# A minibinder interface on a nucleotide-binding protein from Paracidobacterium acidisoli

The starting design was a helical minibinder of 94 residues, set against a nucleotide-binding protein from Paracidobacterium acidisoli, or possibly one domain of it. All structures and binding outcomes here were computed, not measured.

Target sequence: MSTETEKGLVIDANILIRAVFGRRVRRILETSDKAVFCCPEFCIEEARKRIPVIAERQSRDRHLSLLALDKVSLLITPVQEDFYQSLYADANARIASRDPDDWPIVATALFLNLAIWTEDLDFFGCGLPTWTTDRVEIYLRD

Starting design: QREVLERIIRRAKAFIDRLGERSGPNDEEVRRVERAFKRFEDRYREIMERSGGEDVSPKVWRKLRMRLRQLLLFLLEIIADDKEVRRLLKELSR

The predicted pose of the binder on its target:
Amino acid sequence: MSTETEKGLVIDANILIRAVFGRRVRRILETSDKAVFCCPEFCIEEARKRIPVIAERQSRDRHLSLLALDKVSLLITPVQEDFYQSLYADANARIASRDPDDWPIVATALFLNLAIWTEDLDFFGCGLPTWTTDRVEIYLRD
Amino acid sequence: QREVLERIIRRAKAFIDRLGERSGPNDEEVRRVERAFKRFEDRYREIMERSGGEDVSPKVWRKLRMRLRQLLLFLLEIIADDKEVRRLLKELSR
């Protein structure tokens, strides 16, 4: 593997949400000094819509939870839809039989030539490297 | 790292300006690249002015490099490949 390629991962909204409410994902994001983390731009807004509902269900302050999302988002580099939109057909063919709403994650990973970090098993078998939180530190080591 | 990134930004801007001059005013993909690059430049300038350029963290530099990489990749999609843009991408990935 060439050493000129910076390591990176595309994440989904659920990883963002886990980083807001949990410590393991947040710690990985905060301490991975040599990797970049990207997501489709809409995933940040998706997390923003879902976090107040989750916070209330968990008896957490929704304002503080949204502030935590703002801080986590500083660790993420979003990708505009315009940049990955042309890859819709390829991405859709890879994932639609399992979850058609996941095509932007696949398209973003194709656009950037990066692996995916997710807990959703639907991504396994889409033809792109996929890492769960239990294993992602193996990829990030080095 | 500031000097290298600014050189790449300058070369990319020159390329995009030439592309814009050769393109018709209705080439929406070229206009989108121009707007996205201007937004990146404005954000970059804002960050450098706030910090004086001295205390920009490694994480901020990494994000700036990734944003520029995204723009160059998008540019390649629009023009269906170009040696100069590929060279800029290689320099950015150093």

Residues belong to the binder unless identified as the target's. Helix 3 made most of the contacts. At its start, Lys59, Arg62 and Lys63 hydrogen-bonded to the target backbone. Met66 lay against target Val36, Cys38 and Thr77, while Gln70, Leu73, Phe74 and Glu77 covered the area around target Phe83 and Phe111. From helix 2, Ala36 touched target Phe83 and Arg39 hydrogen-bonded to target Gln80.

## The patch around target Phe83 and Phe111

When Glu77Arg was introduced, the predicted complex was tighter. Arginine kept glutamate's hydrogen bond to target Ser86 and its contact with target Phe111, and also reached target Leu87. The longer side chain probably covered more of this hydrophobic surface, though the reversed charge may also have mattered. This variant became the baseline.

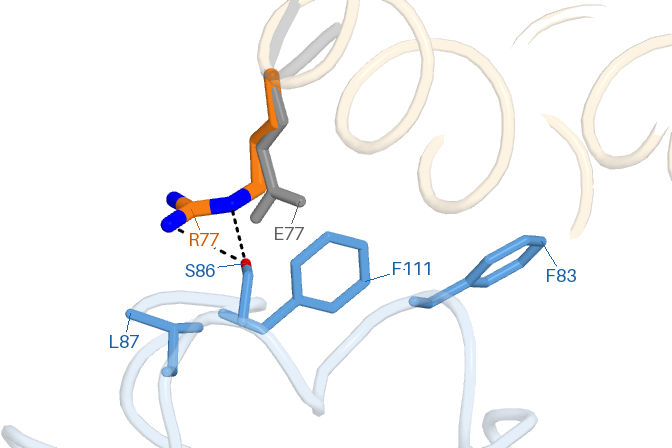
Glu77Arg beside target Ser86, Leu87 and Phe111, with the old side chain gray, the new one orange and target residues blue. Dashes in these pictures mark polar contacts in a single prediction; some don't hold up in repeat predictions, and the text doesn't count them.

Under Arg77Lys, predicted binding was essentially unaffected. Lysine only grazed target Ser86, Leu87 and Phe111, so arginine's closer contacts seemed dispensable, and the positive charge common to both may have counted for more. Arg77 stayed.

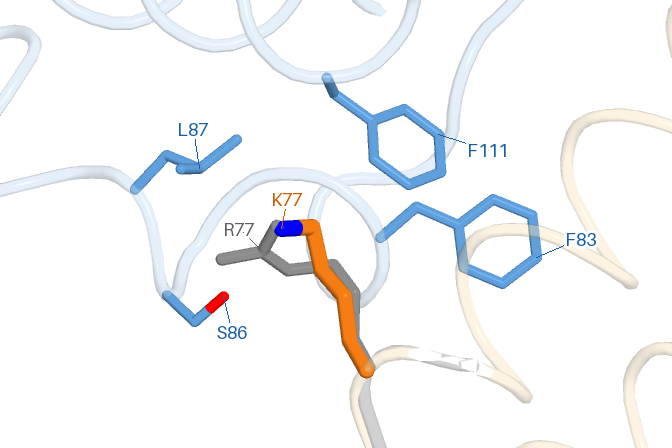
Arg77Lys beside target Ser86, Leu87 and Phe111.

As a result of Ala36Leu, predicted affinity decreased sharply. Both side chains rested on target Phe83, but with leucine, Gln70 lost its hydrogen bond to the backbone of target Pro78 and Arg77 lost its bond to target Ser86. Extra bulk on helix 2 may have shifted the seating of helix 3.

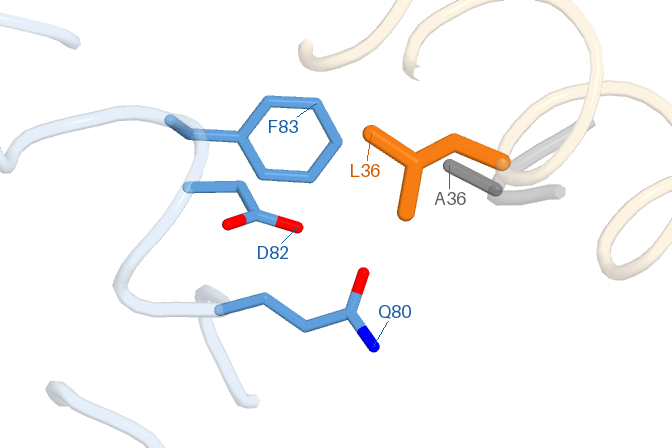
Ala36Leu beside target Gln80, Asp82 and Phe83.

## Helix 3 across the target's strands

Introduced into the baseline, Lys63Pro/Arg65Ala/Met66Leu/Ser93Thr produced a large loss in predicted binding. Pro63 gave up the hydrogen bonds to the backbone of target Leu74 and Ile76, Ala65 lost a salt bridge with target Glu6, and Leu66 did not reach target Cys38. Position 93 had hardly any contact to lose. Proline tends to disrupt helices and was a plausible cause, but its effect was not isolated.

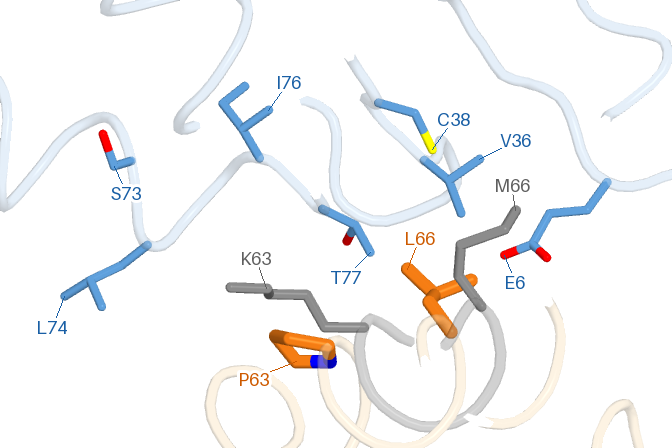
Met66Leu and Lys63Pro beside target Val36, Cys38, Leu74, Ile76 and Thr77.

When Ala36Gly/Arg62Tyr/Arg67Leu/Lys90Tyr was introduced, the modelled complex was about as tight as before. Gly36 exchanged contact with target Phe83 for a backbone hydrogen bond to target Gln80, and Tyr62 bonded to target Glu6 in place of the target Asp33 backbone. Leu67 settled against target Thr77, while Tyr90 stayed outside the interface. Helix 2 gained salt bridges as Lys63 and Met66 lost contacts, so the changes may have cancelled. None was kept.

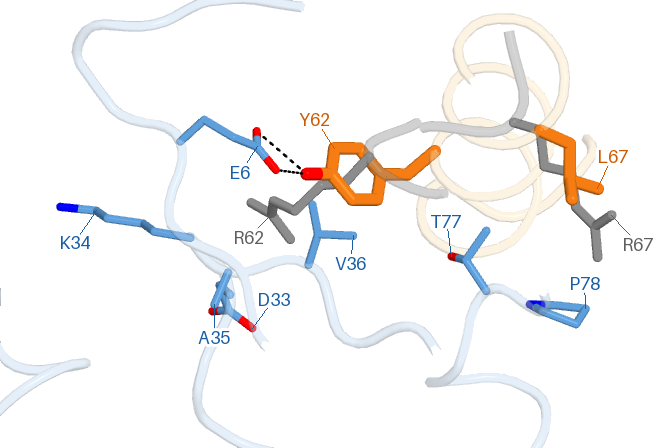
Arg62Tyr and Arg67Leu beside target Glu6, Asp33, Val36 and Thr77.

Under Arg62Tyr/Arg67Leu/Gln70Gly/Arg77Gln, predicted binding was far worse. The binder could not be placed reliably, so its new contacts were unknown. The first two substitutions had just been tolerated in different company, which cast suspicion on the others. Glycine removed the side chain that had met target Val79, Phe83 and Phe111, and Gln77 removed a positive charge.

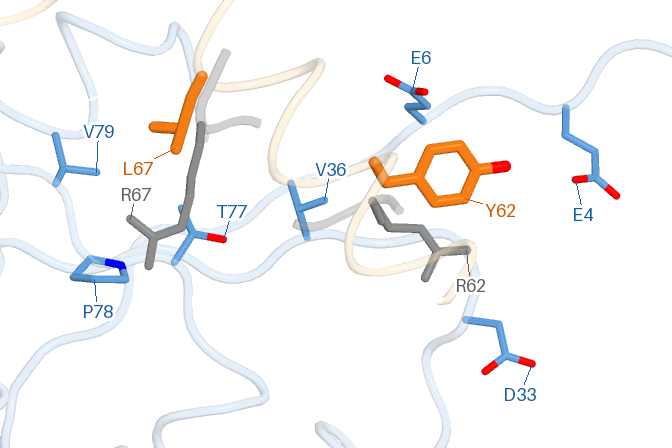
Arg62Tyr and Arg67Leu with target Glu6, Asp33, Val36, Thr77 and Pro78.

As a result of Lys63Gln, predicted affinity increased. Lysine had hydrogen-bonded to the backbone of target Leu74 and Ile76, whereas glutamine bonded to that of target Leu74 and Leu75. Arg39 also gained a salt bridge with target Glu41, and Lys59 a bond to the target Ser32 backbone. A shorter, neutral amide may have fitted this stretch of exposed backbone better. Gln63 joined Arg77 in the baseline.

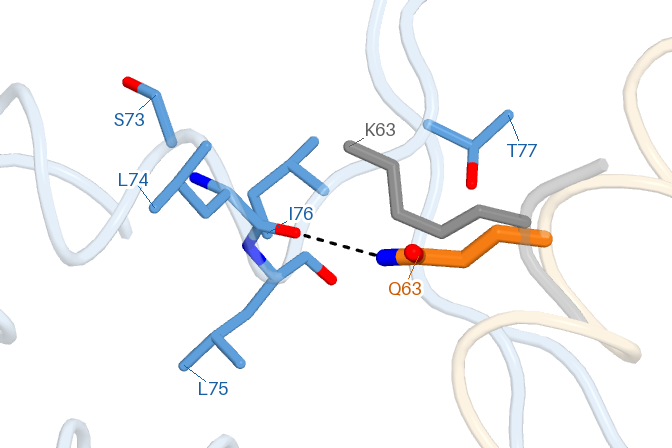
Lys63Gln beside target Leu74, Leu75 and Ile76.

Introduced into the new baseline, Gln70Phe produced no net change in predicted binding. The ring lost glutamine's backbone bond to target Pro78 and its contact with target Phe111, but spread onto target Val36, Cys38, Thr77 and Leu112. Hydrophobic burial may have repaid the lost bond. Gln70 stayed.

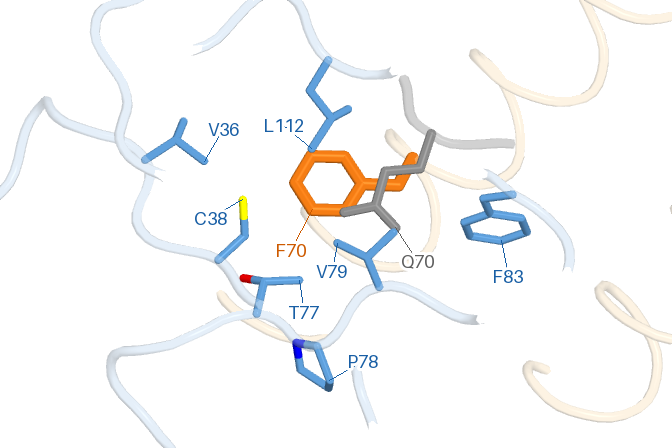
Gln70Phe beside target Val36, Cys38, Pro78, Phe83 and Leu112.

When Met66Tyr/Gln70Glu/Phe74Tyr/Arg77Leu was introduced, the predicted complex was much weaker. No dependable binding geometry emerged to explain why. Placing hydroxyls and a carboxylate against largely nonpolar surface could have been costly, as could losing the charge at position 77.

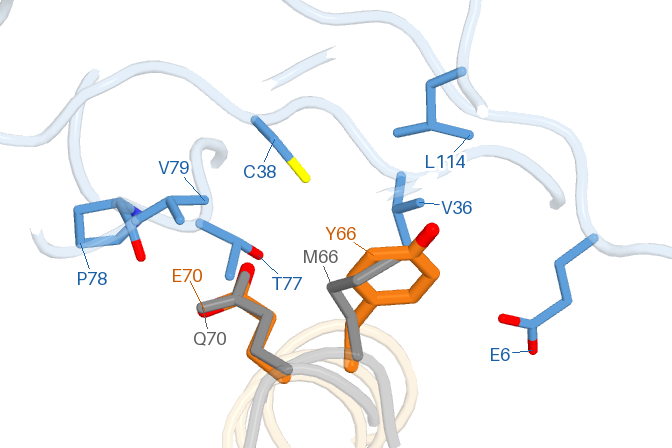
Gln70Glu and Met66Tyr with target Val36, Cys38, Pro78 and Val79.

Under Arg65Met/Met66Phe/Leu73Ile/Arg77Leu, computed binding was worse. Phe66 kept methionine's partners and added target Leu112 and Leu114. However, Met65 lost the salt bridge with target Glu6, Ile73 lost target Leu112, and Leu77 lost target Leu87. The bond from Gln70 to target Pro78 also disappeared. These losses may have outweighed any benefit from the ring.

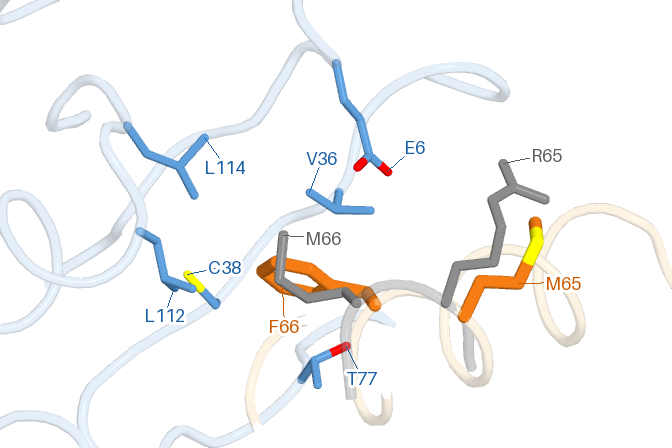
Met66Phe and Arg65Met beside target Glu6, Val36, Cys38, Leu112 and Leu114.

## The flanking helices and the middle of helix 3

As a result of Arg32Tyr/Arg62Tyr/Arg65His/Phe74Trp, predicted affinity fell steeply. The variant's position on the target was too uncertain to yield contacts. In the baseline, Arg62 and Arg65 had engaged target Glu6, Arg32 had brushed target Asp82, and Phe74 had met target Asp82, Phe83 and Phe111. Removing positive charge near these acidic residues, or crowding the aromatic patch, were possible causes.

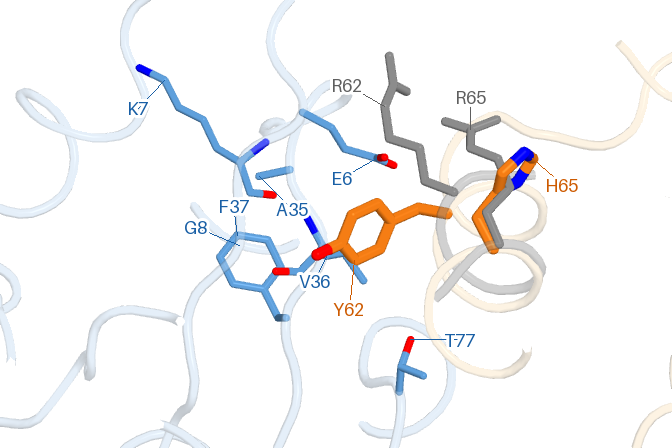
Arg62Tyr and Arg65His, laid onto the earlier design's pose, with target Glu6, Ala35, Val36 and Thr77.

Introduced into the baseline, Glu3Ala left predicted binding about the same. Neither residue at this helix 1 position made lasting contact with the target, and the substitution was not kept.

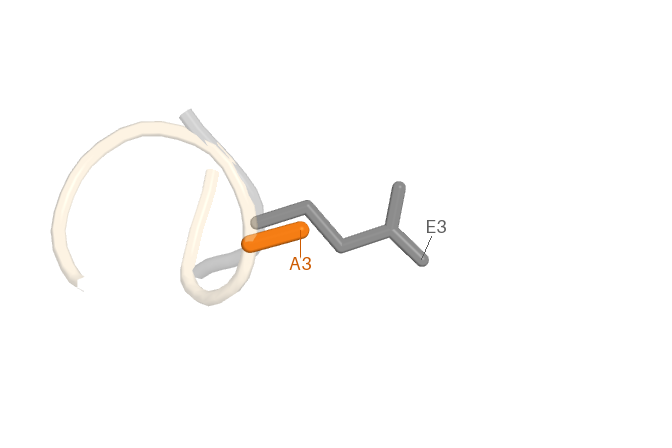
Glu3Ala, with no target residue near enough to be drawn.

When Ala36Leu was introduced again, now alongside Gln63, the predicted complex was weaker. Leucine still touched target Phe83, and Arg32 gained contact with target Asp82, but Phe74 lost that partner and Gln70 again lost its bond to target Pro78. Both leucine variants suggested that there was little spare room at position 36.

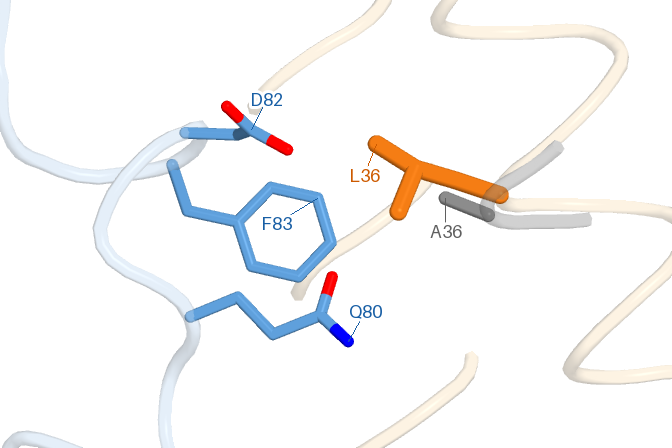
Ala36Leu beside target Gln80, Asp82 and Phe83.

Under Gln70Met, modelled binding was largely unaffected. Methionine kept glutamine's packing partners and added target Cys38, Thr77 and Leu112, but lacked the bond to target Pro78, while Met66 lost touch with target Thr77. As with phenylalanine, the trade appeared even, and Gln70 remained.

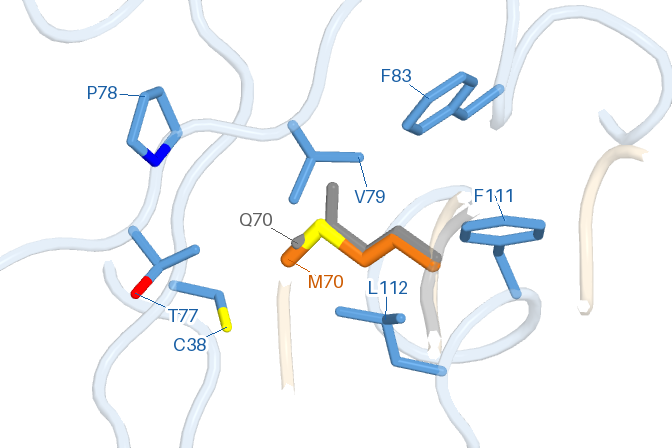
Gln70Met beside target Cys38, Thr77, Pro78, Phe83 and Leu112.

## Helix 3 from the backbone contacts to the hydrophobic centre

As a result of Lys59His/Arg62Gln/Arg67Thr/Leu71Phe, predicted affinity decreased greatly. His59 rested on target Leu75 without lysine's bonds to the backbone of target Leu29 and Ser32. The backbone bond at position 62 moved from target Asp33 to target Ala35. Thr67 remained marginal, and Phe71 met target Phe83 as leucine had. Ala36 lost target Phe83 and Arg39 lost its salt bridge, suggesting a wider shift that no single substitution could be blamed for.

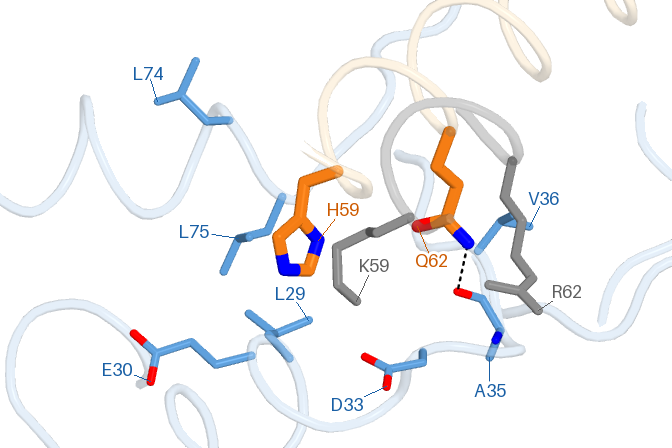
Arg62Gln and Lys59His beside target Leu29, Asp33, Ala35 and Leu75.

Introduced into the baseline, Gln63Arg produced a loss in predicted binding. Arginine kept the backbone bond to target Leu74 but only lay against target Leu75, to which glutamine had bonded. Together with the lysine comparison, this suggested that the site preferred an amide to a long, positively charged side chain.

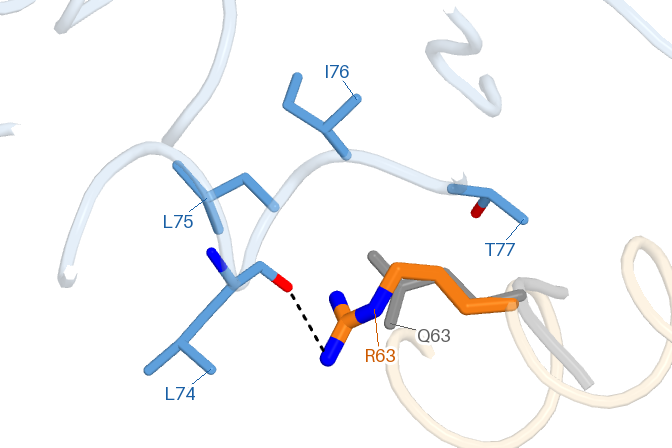
Gln63Arg beside target Leu74, Leu75, Ile76 and Thr77.

When Arg32Thr/Arg65Gly/Gln70Met/Phe74His was introduced, the computed complex was weaker. Thr32 gained firmer contact with target Asp82 while His74 lost it, and Met70 again traded a hydrogen bond for packing. The salt bridges from Arg65 to target Glu6 and from Arg39 to target Glu41 vanished. Since Gln70Met alone had been neutral, the cost probably involved the other substitutions, perhaps including glycine's low helix propensity.

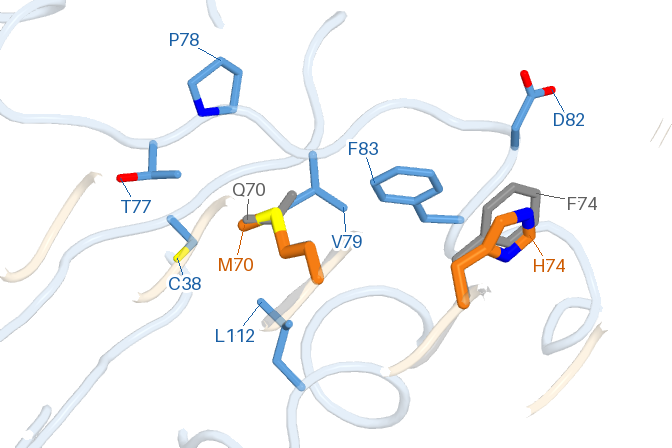
Gln70Met and Phe74His beside target Val79, Asp82, Phe83 and Leu112.

Under Lys38Ala/Lys59Arg/Arg62Met/Met66Phe, predicted binding was better. Arg59 bonded to the backbone of target Leu29 and Glu30 and added packing against target Asp33 and Leu75. Met62 gave up a backbone bond but lay along target Glu6, Lys34, Ala35 and Val36. Phe66 again reached target Leu112 and Leu114, and position 38 stayed clear of the target. Broader packing apparently outweighed the bonds lost from Gln63 to target Leu75 and from Gln70 to target Pro78. No individual effect was isolated, and all four substitutions entered the baseline.

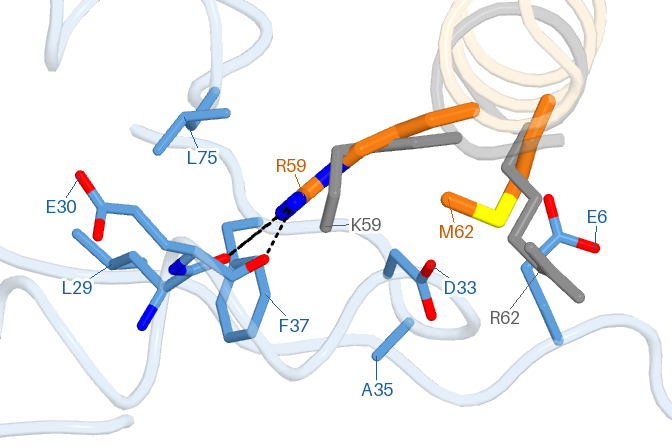
Lys59Arg and Arg62Met beside target Glu6, Leu29, Glu30, Asp33, Ala35 and Leu75.

As a result of Gln70Phe on this baseline, predicted affinity decreased sharply. Glutamine had touched target Val79 and Phe83, whereas the ring met target Thr77, Phe83, Phe111 and Leu112. It no longer reached target Val36 and Cys38, as it had when tolerated beside Met66. Rings at positions 66 and 70, one helical turn apart, may have competed for the same space. Gln70 was retained.

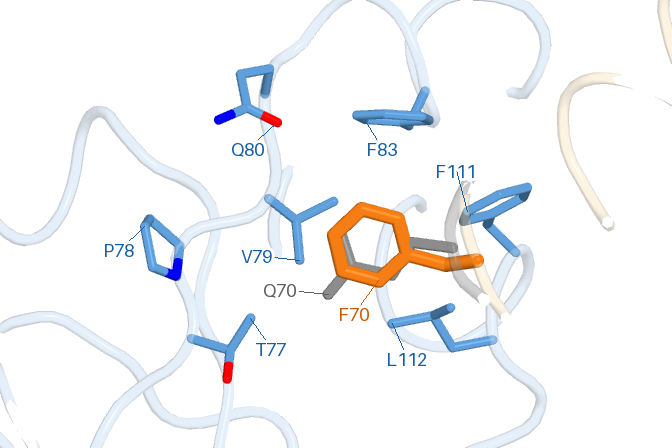
Gln70Phe beside target Thr77, Val79, Phe83, Phe111 and Leu112.

## The whole interface

The best design carried Lys38Ala/Lys59Arg/Arg62Met/Lys63Gln/Met66Phe/Glu77Arg. It was predicted to bind far better than the starting design, with a confidently modelled interface.

Final design: QREVLERIIRRAKAFIDRLGERSGPNDEEVRRVERAFARFEDRYREIMERSGGEDVSPRVWMQLRFRLRQLLLFLLRIIADDKEVRRLLKELSR

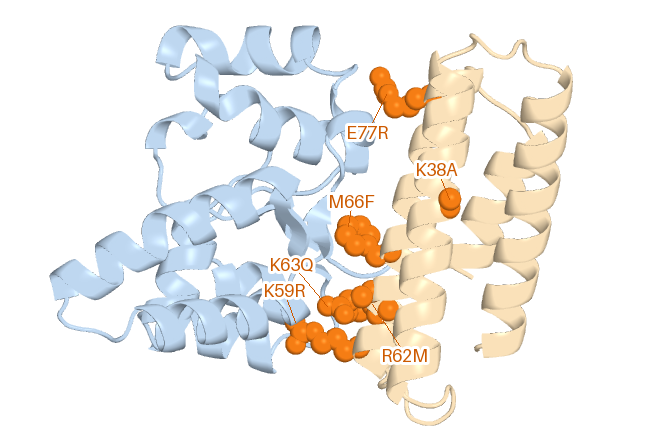
The whole final complex, with the target pale blue, the binder pale orange and side chains that differ from the start as orange spheres.

The predictions favored a helix with hydrophobic packing in the middle and polar side chains at both ends. At one end, they favored glutamine over lysine or arginine at position 63, facing the backbone of target Leu74. Arg59, Met62 and Phe66 did well as a group, supplying backbone hydrogen bonds and covering target Val36, Cys38, Leu112 and Leu114. Leu73 and Phe74 covered the target's aromatic patch, though neither was varied alone. At the other end, position 77 favored a long, positively charged side chain near target Leu87 and Phe111. On helix 2, a small residue suited position 36, and Arg39 paired with target Glu41.

Position 70 accepted glutamine, methionine or phenylalanine beside Met66, but the predictions argued against phenylalanine there in the design carrying Phe66, and against leucine at position 36. Every variant that removed Arg65 or put proline or glycine into helix 3 was also predicted to bind less well, although those substitutions always came with others.